User: The target is a PaaI family thioesterase from Lactobacillaceae.

Target sequence: MDLIKYLGIETIELTAQKVRLRLAVTPQVSQPAGLVHGGINCVLAETAASLGASYQLDKNQQAVGSQINTSHLCAVRQGWLWVQATPVRQGRRQEVWIARTYQKSPAETTSLSTVTLSIINST

Starting minibinder: SEEEEVRRAVRLLLPRYARVFRQFGYDPSEGTWSIEYRPSDGSGAAATLEFRSPDGQRLSILIPESEVARLR

This is the structural model for those sequences.
Amino acid sequence: MDLIKYLGIETIELTAQKVRLRLAVTPQVSQPAGLVHGGINCVLAETAASLGASYQLDKNQQAVGSQINTSHLCAVRQGWLWVQATPVRQGRRQEVWIARTYQKSPAETTSLSTVTLSIINST
Amino acid sequence: SEEEEVRRAVRLLLPRYARVFRQFGYDPSEGTWSIEYRPSDGSGAAATLEFRSPDGQRLSILIPESEVARLR
Repeated sequence: MDLIKYLGIETIELTAQKVRLRLAVTPQVSQPAGLVHGGINCVLAETAASLGASYQLDKNQQAVGSQINTSHLCAVRQGWLWVQATPVRQGRRQEVWIARTYQKSPAETTSLSTVTLSIINST
Repeated sequence: SEEEEVRRAVRLLLPRYARVFRQFGYDPSEGTWSIEYRPSDGSGAAATLEFRSPDGQRLSILIPESEVARLR
């Protein structure tokens, strides 16, 4: 079972210019104190950026994460956790995306990430 | 009609979505894709593309009006 399915990440919107995902907050994504593990923000951000980059690529190419930097801004305890990702640069060999996690609206950001992806040939 | 044009555009996008989601563990040959037309209501979405697999996996993806327009 891959990580996206295991965590119950739902794809809500997917284009080359915007990706929105969400997951339900359950004990599966939480640390023992009941807060969502900060690493979940990183997983959402990287997944969203990877999906967006992959949307535009040819069948012979893959987008592979090479760097992520995440600032965890607000604790999350329950409900739904969303991510919205948009590209900053979509180059031939590299893409950079910004991802914001949130619960109510993107303006109330719970984490901010920059994701760098390498574009490689897969065949 | 507008609905027919939207459905045609989404069908052209379907192979791309199937390819991307195969990389993320969805096998398009093991499930059902369907298109739900969304009449314009100012939201910016033209349709919803849905997938259901036999093992209960679901995808529900909004297709923006801008994506449909790009294919016309």

Expert: Every structure and binding outcome discussed here is a computed prediction, not a measurement.

User: The first step is Arg38→His + Leu62→Ile in the binder. Arg38, in a loop, has no lasting target contact, while Leu62, on strand 3, makes a backbone hydrogen bond with target Ile12. Does the binder stick better?

Expert: Yes, predicted binding improves greatly, and this becomes the parent. His38 stays off the target and Ile62 keeps the bond. Branched isoleucine may steady the strand, but neither replacement can be credited separately.

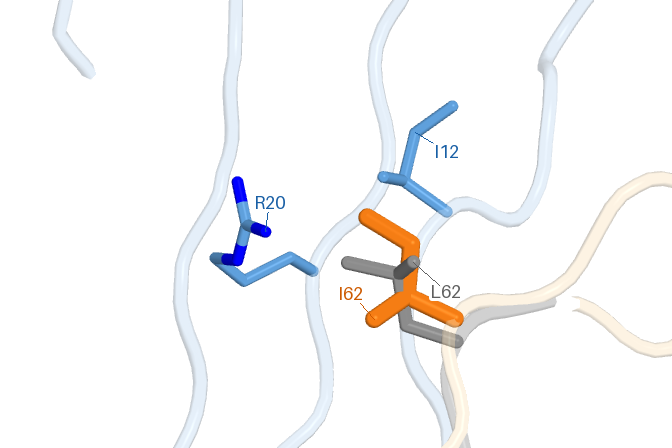
Leu62→Ile near target Ile12 and Arg20, with the old side chain gray, the new one orange and target residues blue. The close-ups each come from a single predicted structure, whose polar contacts are dashed; the text goes by what most predictions agree on, which may be fewer bonds.

User: Arg16, on helix 1, rests against target Tyr55 and hydrogen-bonds to its backbone. True or false: Arg16→His weakens binding.

Expert: True, predicted binding is far weaker, and no reliable bound arrangement emerges. Histidine may be too short to replace arginine's bond.

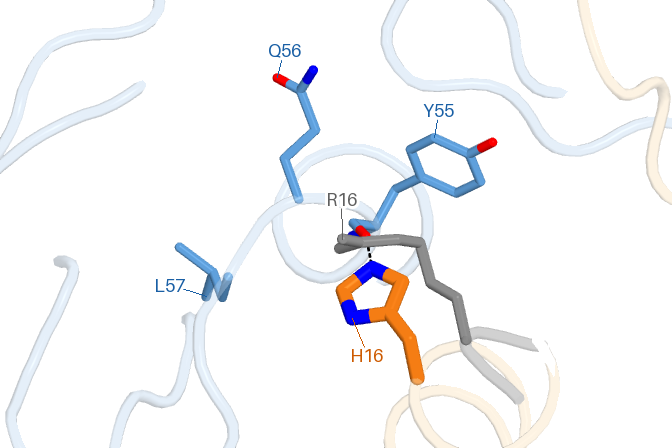
Arg16→His near target Tyr55, Gln56 and Leu57.

User: Pro28 sits in a loop without consistently touching the target. Is the Pro28→Val version better than the parent?

Expert: Yes, it is the better predicted binder and becomes the parent. Val28 makes no lasting contact either, so the interface doesn't explain the gain. Removing proline's constraint might let the loop settle.

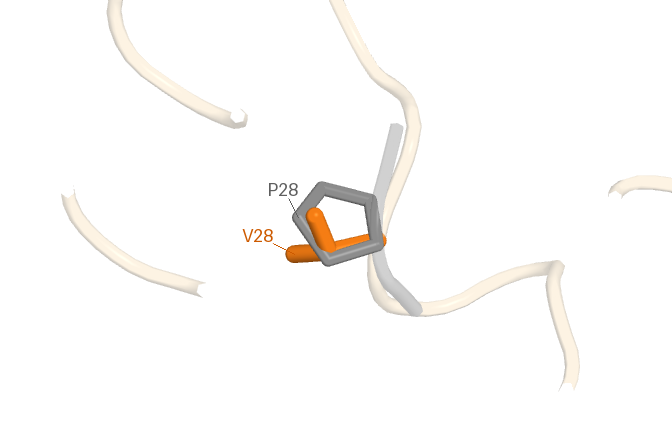
Pro28→Val, with no target residue close enough to draw.

User: Like Arg16, neighboring Tyr17 touches target Tyr55. It also lies against target Leu14 and hydrogen-bonds to its backbone. Is binding better after Arg16→Leu + Tyr17→Phe, or not?

Expert: It is predicted to be much worse. Both new side chains keep the nonpolar contacts, but neither can make the hydrogen bonds, and binder Val20 loses touch with target Tyr55. The polar tips probably matter, though their shares are unclear.

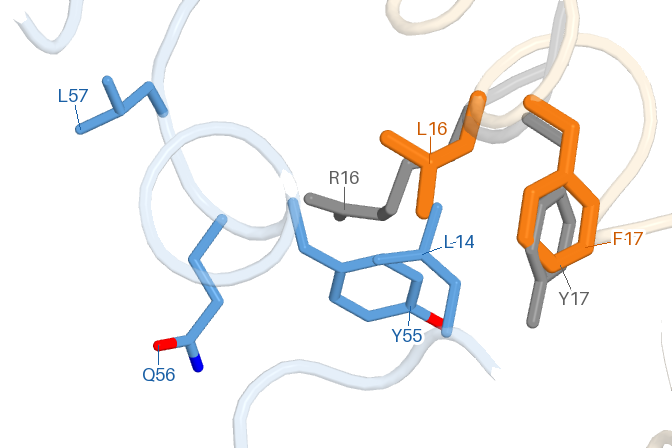
Arg16→Leu + Tyr17→Phe near target Leu14, Tyr55, Gln56 and Leu57.

User: On helix 1, Arg19 bonds to the backbone of target Ser54 and Leu57 and touches Lys59. Phe24 nestles against target Ile4, Ser50 and Leu51. Would Arg19→Leu + Phe24→Tyr help or hurt?

Expert: Hurt, the prediction says. Leu19 keeps only the Lys59 contact. Tyr24 still meets Ile4 and Leu51 and hydrogen-bonds to Ser50, but binder Gly25 loses its backbone bond to target Lys5. The new bond apparently cannot offset the losses.

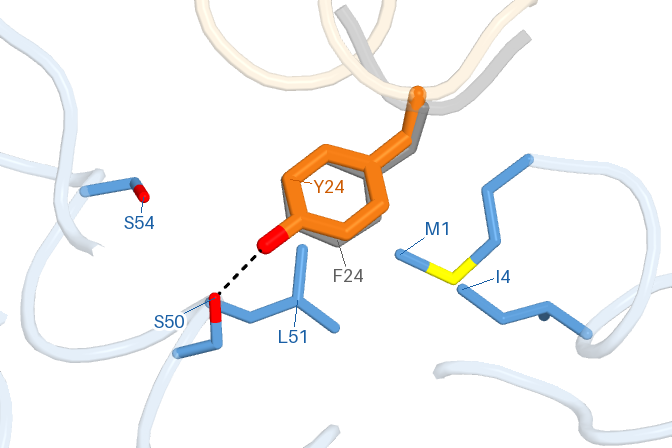
Phe24→Tyr near target Met1, Ile4, Ser50, Leu51 and Ser54.

User: How would Phe24→Ile, in that same Ile4, Ser50 and Leu51 patch, change engagement with the target?

Expert: It sharply weakens modelled engagement. Ile24 retains Ile4 and Leu51 but misses Ser50, although Glu67 on binder helix 2 gains a hydrogen bond to target Tyr55. The smaller side chain probably underfills the ring's space.

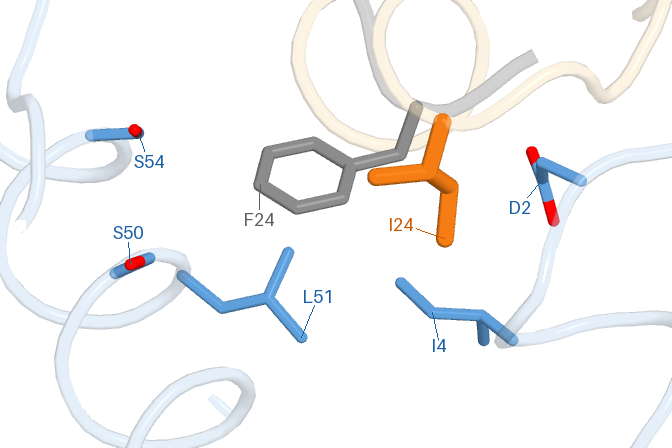
Phe24→Ile near target Asp2, Ile4, Ser50, Leu51 and Ser54.

User: Phe21, on helix 1, covers target Thr11 and Leu14, and Arg19 holds the backbone of target Ser54 and Leu57. Does Arg19→Phe + Phe21→Met improve binding?

Expert: No, predicted binding is worse. Phe19 lies against target Asp58 and Lys59 without arginine's bonds, and Met21 only grazes Thr11, Leu14 and Leu51. Either loss could outweigh the bond binder Arg16 gains to the Leu57 backbone.

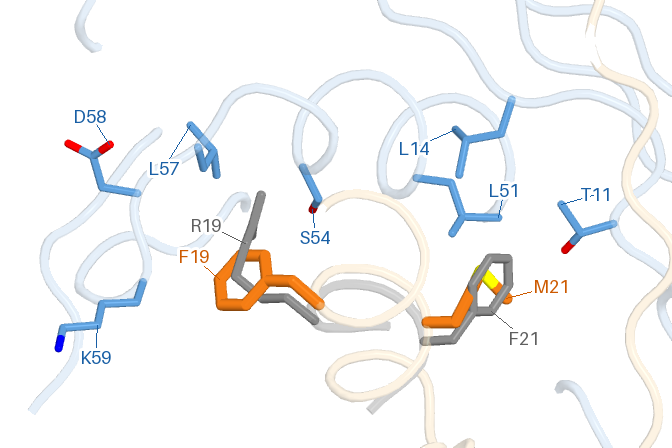
Arg19→Phe + Phe21→Met near target Thr11, Leu14, Leu51, Ser54 and Leu57 through Lys59.

User: On strand 3, Ile61 brushes target Thr11 through Leu14, while Ile62 touches target Ile12 and pairs with its backbone. True or false: Ile61→Leu + Ile62→Pro weakens binding.

Expert: True, it is expected to be far weaker. Leu61 settles against Thr11, but Pro62 loses the backbone bond and scarcely meets Ile12. Binder Arg16 and Gly25 also lose hydrogen bonds, while Glu67 gains one. Proline has no amide hydrogen and distorts strands, so it probably disrupts the pairing.

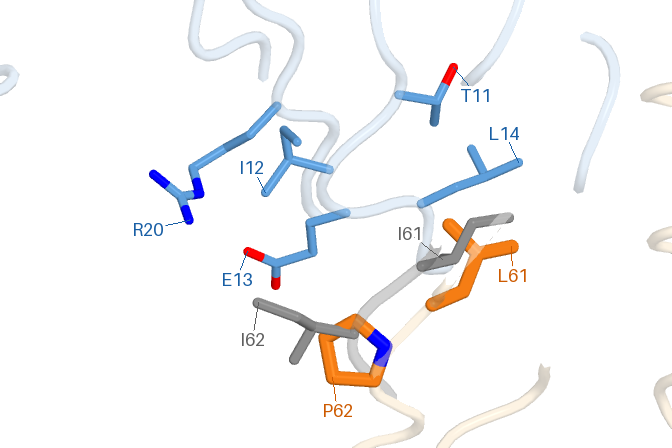
Ile61→Leu + Ile62→Pro near target Thr11 through Leu14 and Arg20.

User: Back at Phe24, against target Ile4, Ser50 and Leu51, does Phe24→Leu make a better binder than the parent?

Expert: No, a much poorer one in the prediction. Like isoleucine, Leu24 keeps Ile4 and Leu51 but misses Ser50. Binder Phe21 also loses target Leu14, and new bonds from Arg19 and Glu67 to target Tyr55 don't compensate. This site seems to need a ring's reach as well as hydrophobicity.

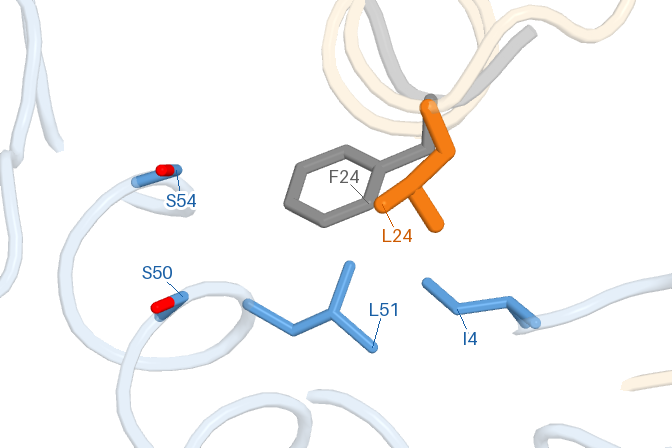
Phe24→Leu near target Ile4, Ser50, Leu51 and Ser54.

User: Phe21 covers target Thr11 and Leu14, and Glu67 touches target Thr15. Is binding better after Phe21→Glu + Glu67→Asn?

Expert: No, it is predicted to be far worse, with the binder's placement uncertain. A charge against that largely nonpolar patch is plausibly costly, but Asn67 may contribute.

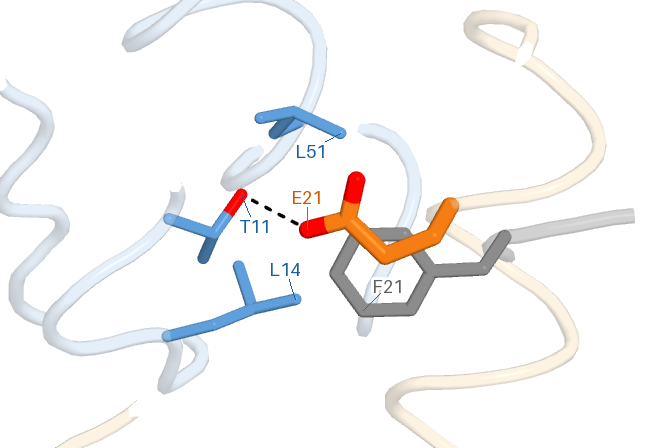
Phe21→Glu near target Thr11, Leu14 and Leu51.

User: Would Phe21→Tyr alone, over target Thr11 and Leu14, help or hurt?

Expert: It is predicted to hurt badly. Tyr21 hydrogen-bonds to Thr11 and meets target Leu51 instead of Leu14. Binder Arg19 and Gln23 gain bonds to the target backbone, but Gly25 loses target Lys5 and Pro64 loses target Thr15. Accommodating the hydroxyl seems to shift the whole binder.

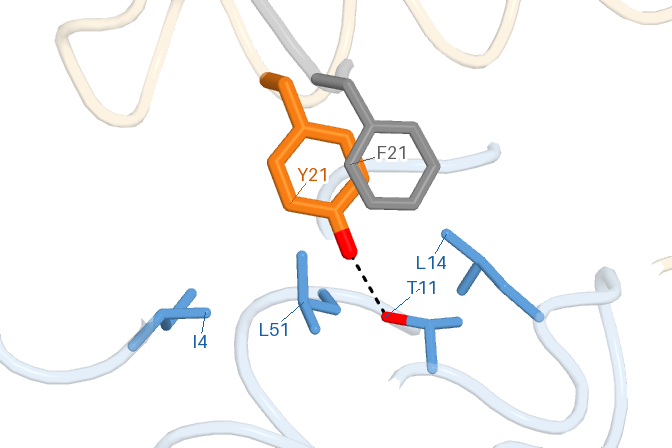
Phe21→Tyr near target Ile4, Thr11, Leu14 and Leu51.

User: Ile61 only skims target Thr11 through Leu14. How would Ile61→Leu alone change engagement?

Expert: Predicted engagement is about unchanged, so the parent stays. Leu61 rests against Thr11, and either isomer seems to fit. That points to Pro62 as the trouble in the earlier pair.

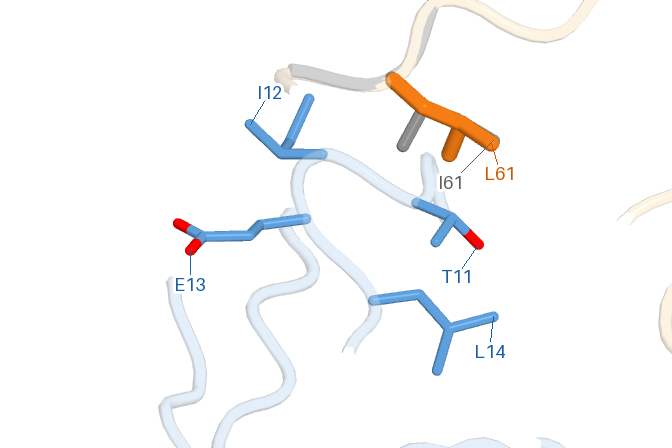
Ile61→Leu near target Thr11 through Leu14.

User: Phe21 meets target Thr11 and Leu14, and Phe24 meets Ile4, Ser50 and Leu51. Does Phe21→Met + Phe24→Tyr make the binder stick better?

Expert: No, modelled binding is worse. Tyr24 keeps those partners and bonds to Ser50, while binder Gln57 and Glu67 gain bonds to target Lys5 and Tyr55, respectively. Met21 again makes only glancing contact. Its looser fit may be responsible, but Tyr24 cannot be cleared.

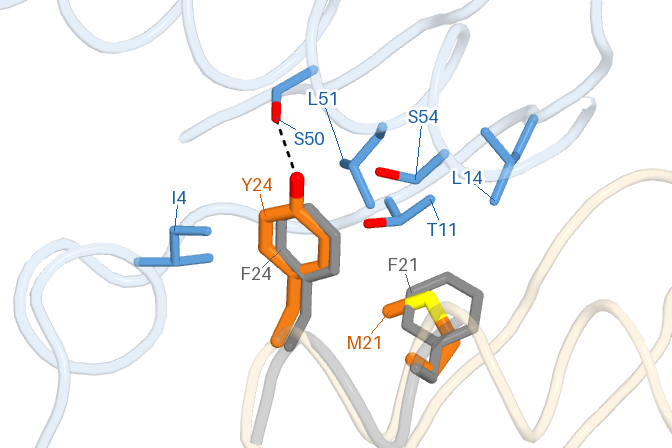
Phe21→Met + Phe24→Tyr near target Ile4, Thr11, Leu14, Ser50, Leu51 and Ser54.

User: Arg19 bonds to target Ser54 and Leu57, and Glu67 touches target Thr15. True or false: Arg19→Ser + Glu67→Ser weakens binding.

Expert: True, predicted binding falls steeply, and no dependable complex emerges. Serine is probably too short to span either gap, though the effects can't be separated.

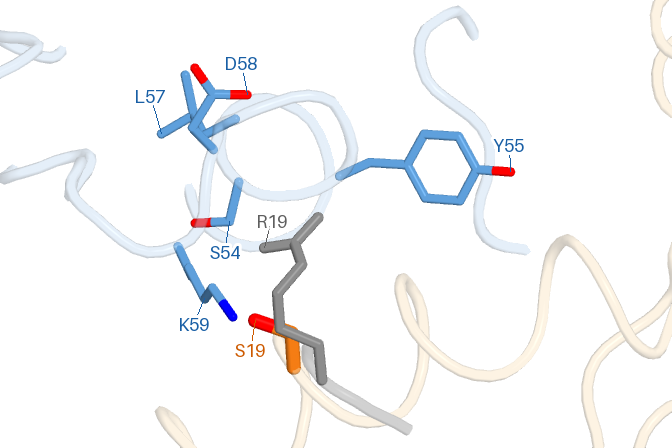
Arg19→Ser near target Ser54, Tyr55 and Leu57 through Lys59.

User: Tyr17 bonds to target Leu14 and leans on Tyr55, while Arg19 holds target Ser54 and Leu57. Is the Tyr17→Glu + Arg19→Ser version better than the parent?

Expert: No, it is a far poorer predicted binder, with no trustworthy placement. Losing the ring and both backbone-binding tips probably leaves helix 1 poorly anchored.

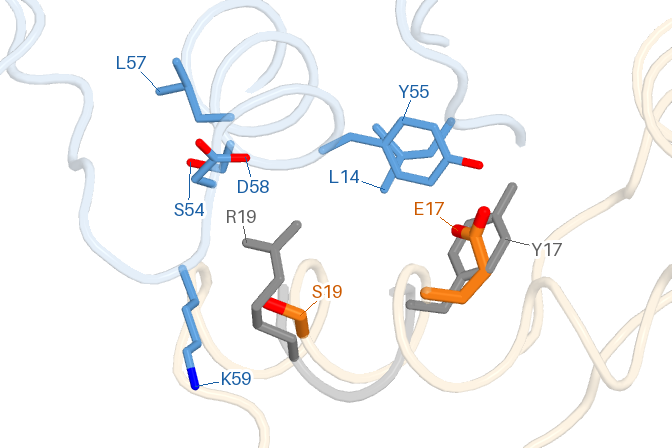
Tyr17→Glu + Arg19→Ser, laid onto the parent's pose, near target Leu14, Ser54, Tyr55 and Leu57 through Lys59.

User: Phe24 sits against target Ile4, Ser50 and Leu51, and Ile62 against target Ile12. Is binding better after Phe24→Tyr + Ile62→Phe, or not?

Expert: The prediction is much worse. Tyr24 keeps Ile4 and Leu51 but this time misses Ser50. Phe62 retains the backbone bond without the side-chain contact to Ile12. Although binder Arg19 gains a bond to target Tyr55, the bulkier pair seems to fit poorly.

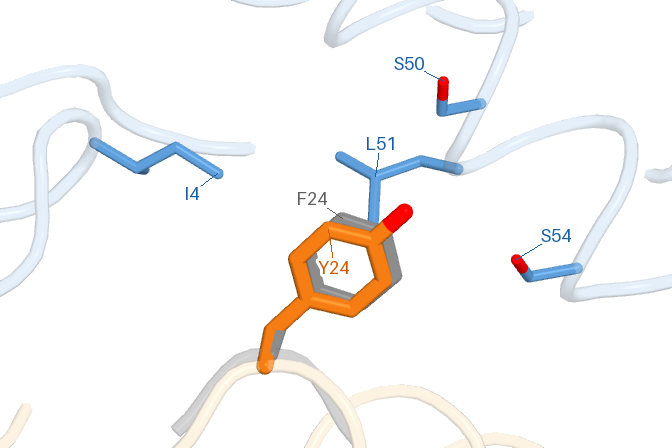
Phe24→Tyr near target Ile4, Ser50, Leu51 and Ser54.

User: With Arg19 bonded to target Ser54 and Leu57 and Glu67 beside target Thr15, would Arg19→Ile + Glu67→Met help or hurt?

Expert: Hurt greatly, by prediction, and the binding arrangement is unresolved. Isoleucine cannot supply arginine's hydrogen bonds, a plausible cause, though Met67 may share the blame.

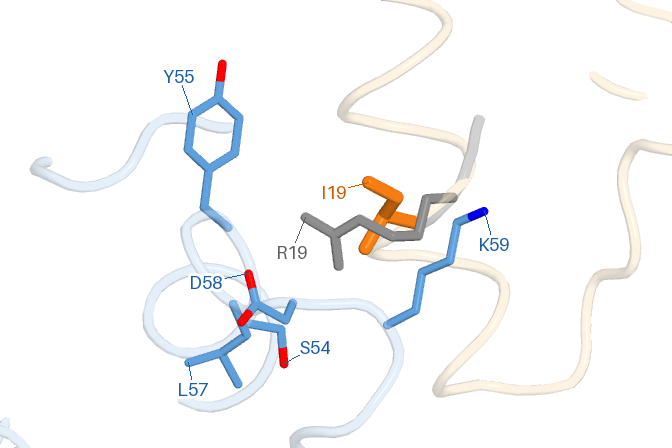
Arg19→Ile near target Ser54, Tyr55 and Leu57 through Lys59.

User: Leu13, on helix 1, grazes target Tyr55, and Gly25, in the following loop, bonds through its backbone to target Lys5. How would Leu13→Trp + Gly25→Gln change engagement?

Expert: It greatly weakens computed engagement. Trp13 leans on Tyr55, and Gln25 meets target Asp2, losing the Lys5 bond. Binder Arg16, Tyr17 and Tyr26 find new hydrogen bonds, but Tyr17 loses its bond to target Leu14, Arg19 its bond to Ser54, and Val20 its contact with Tyr55. Added bulk at either site may displace the helix.

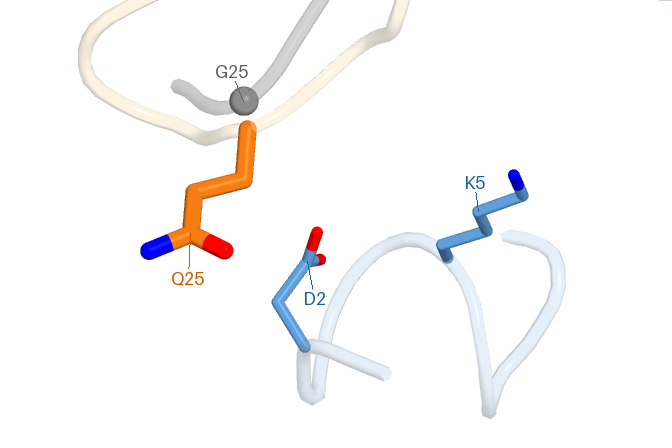
Gly25→Gln near target Asp2 and Lys5.

User: Which design comes out best, and what does this target want?

Expert: The best carries Arg38→His + Leu62→Ile + Pro28→Val. It is predicted to bind far better than the start, with a confidently modelled interface.

Final sequence: SEEEEVRRAVRLLLPRYARVFRQFGYDVSEGTWSIEYHPSDGSGAAATLEFRSPDGQRLSIIIPESEVARLR

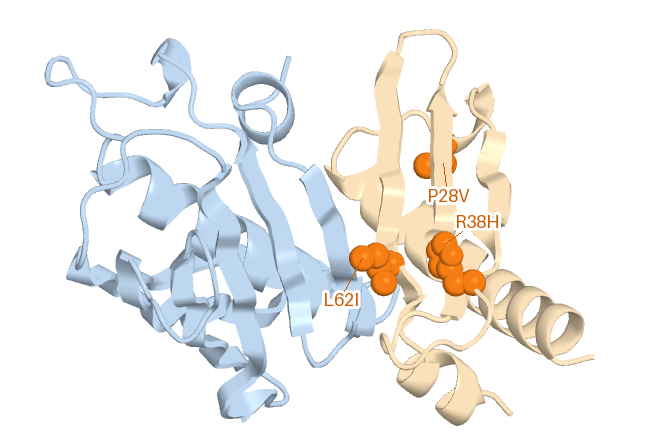
The final complex, with the target pale blue, the binder pale orange and side chains differing from the start as orange spheres.

The predictions favor preserving the face of binder helix 1. Arg16 and Arg19 offer long hydrogen-bond donors to the target backbone around Ser54, Tyr55 and Leu57. Tyr17 combines a ring with a bond to target Leu14, and Val20 sits against target Ser54 and Tyr55. Phenylalanine is favored at binder position 21, over target Thr11 and Leu14, and at 24, against target Ile4, Ser50 and Leu51.

Beyond the helix, they favor keeping Gly25 bonded to target Lys5, Ile62 paired with target Ile12, and Pro64 and Glu67 beside target Thr15. Position 61 accepts isoleucine or leucine, and Val28 helps without lasting contact. Support for Tyr17, Arg19, Gly25 and Glu67 comes only from paired replacements, while Val20 and Pro64 are never varied.

The predictions argue against shortening the arginines, adding a hydroxyl or charge at 21, putting aliphatic side chains at 24, placing proline at 62, or trading a close nonpolar fit for extra hydrogen bonds.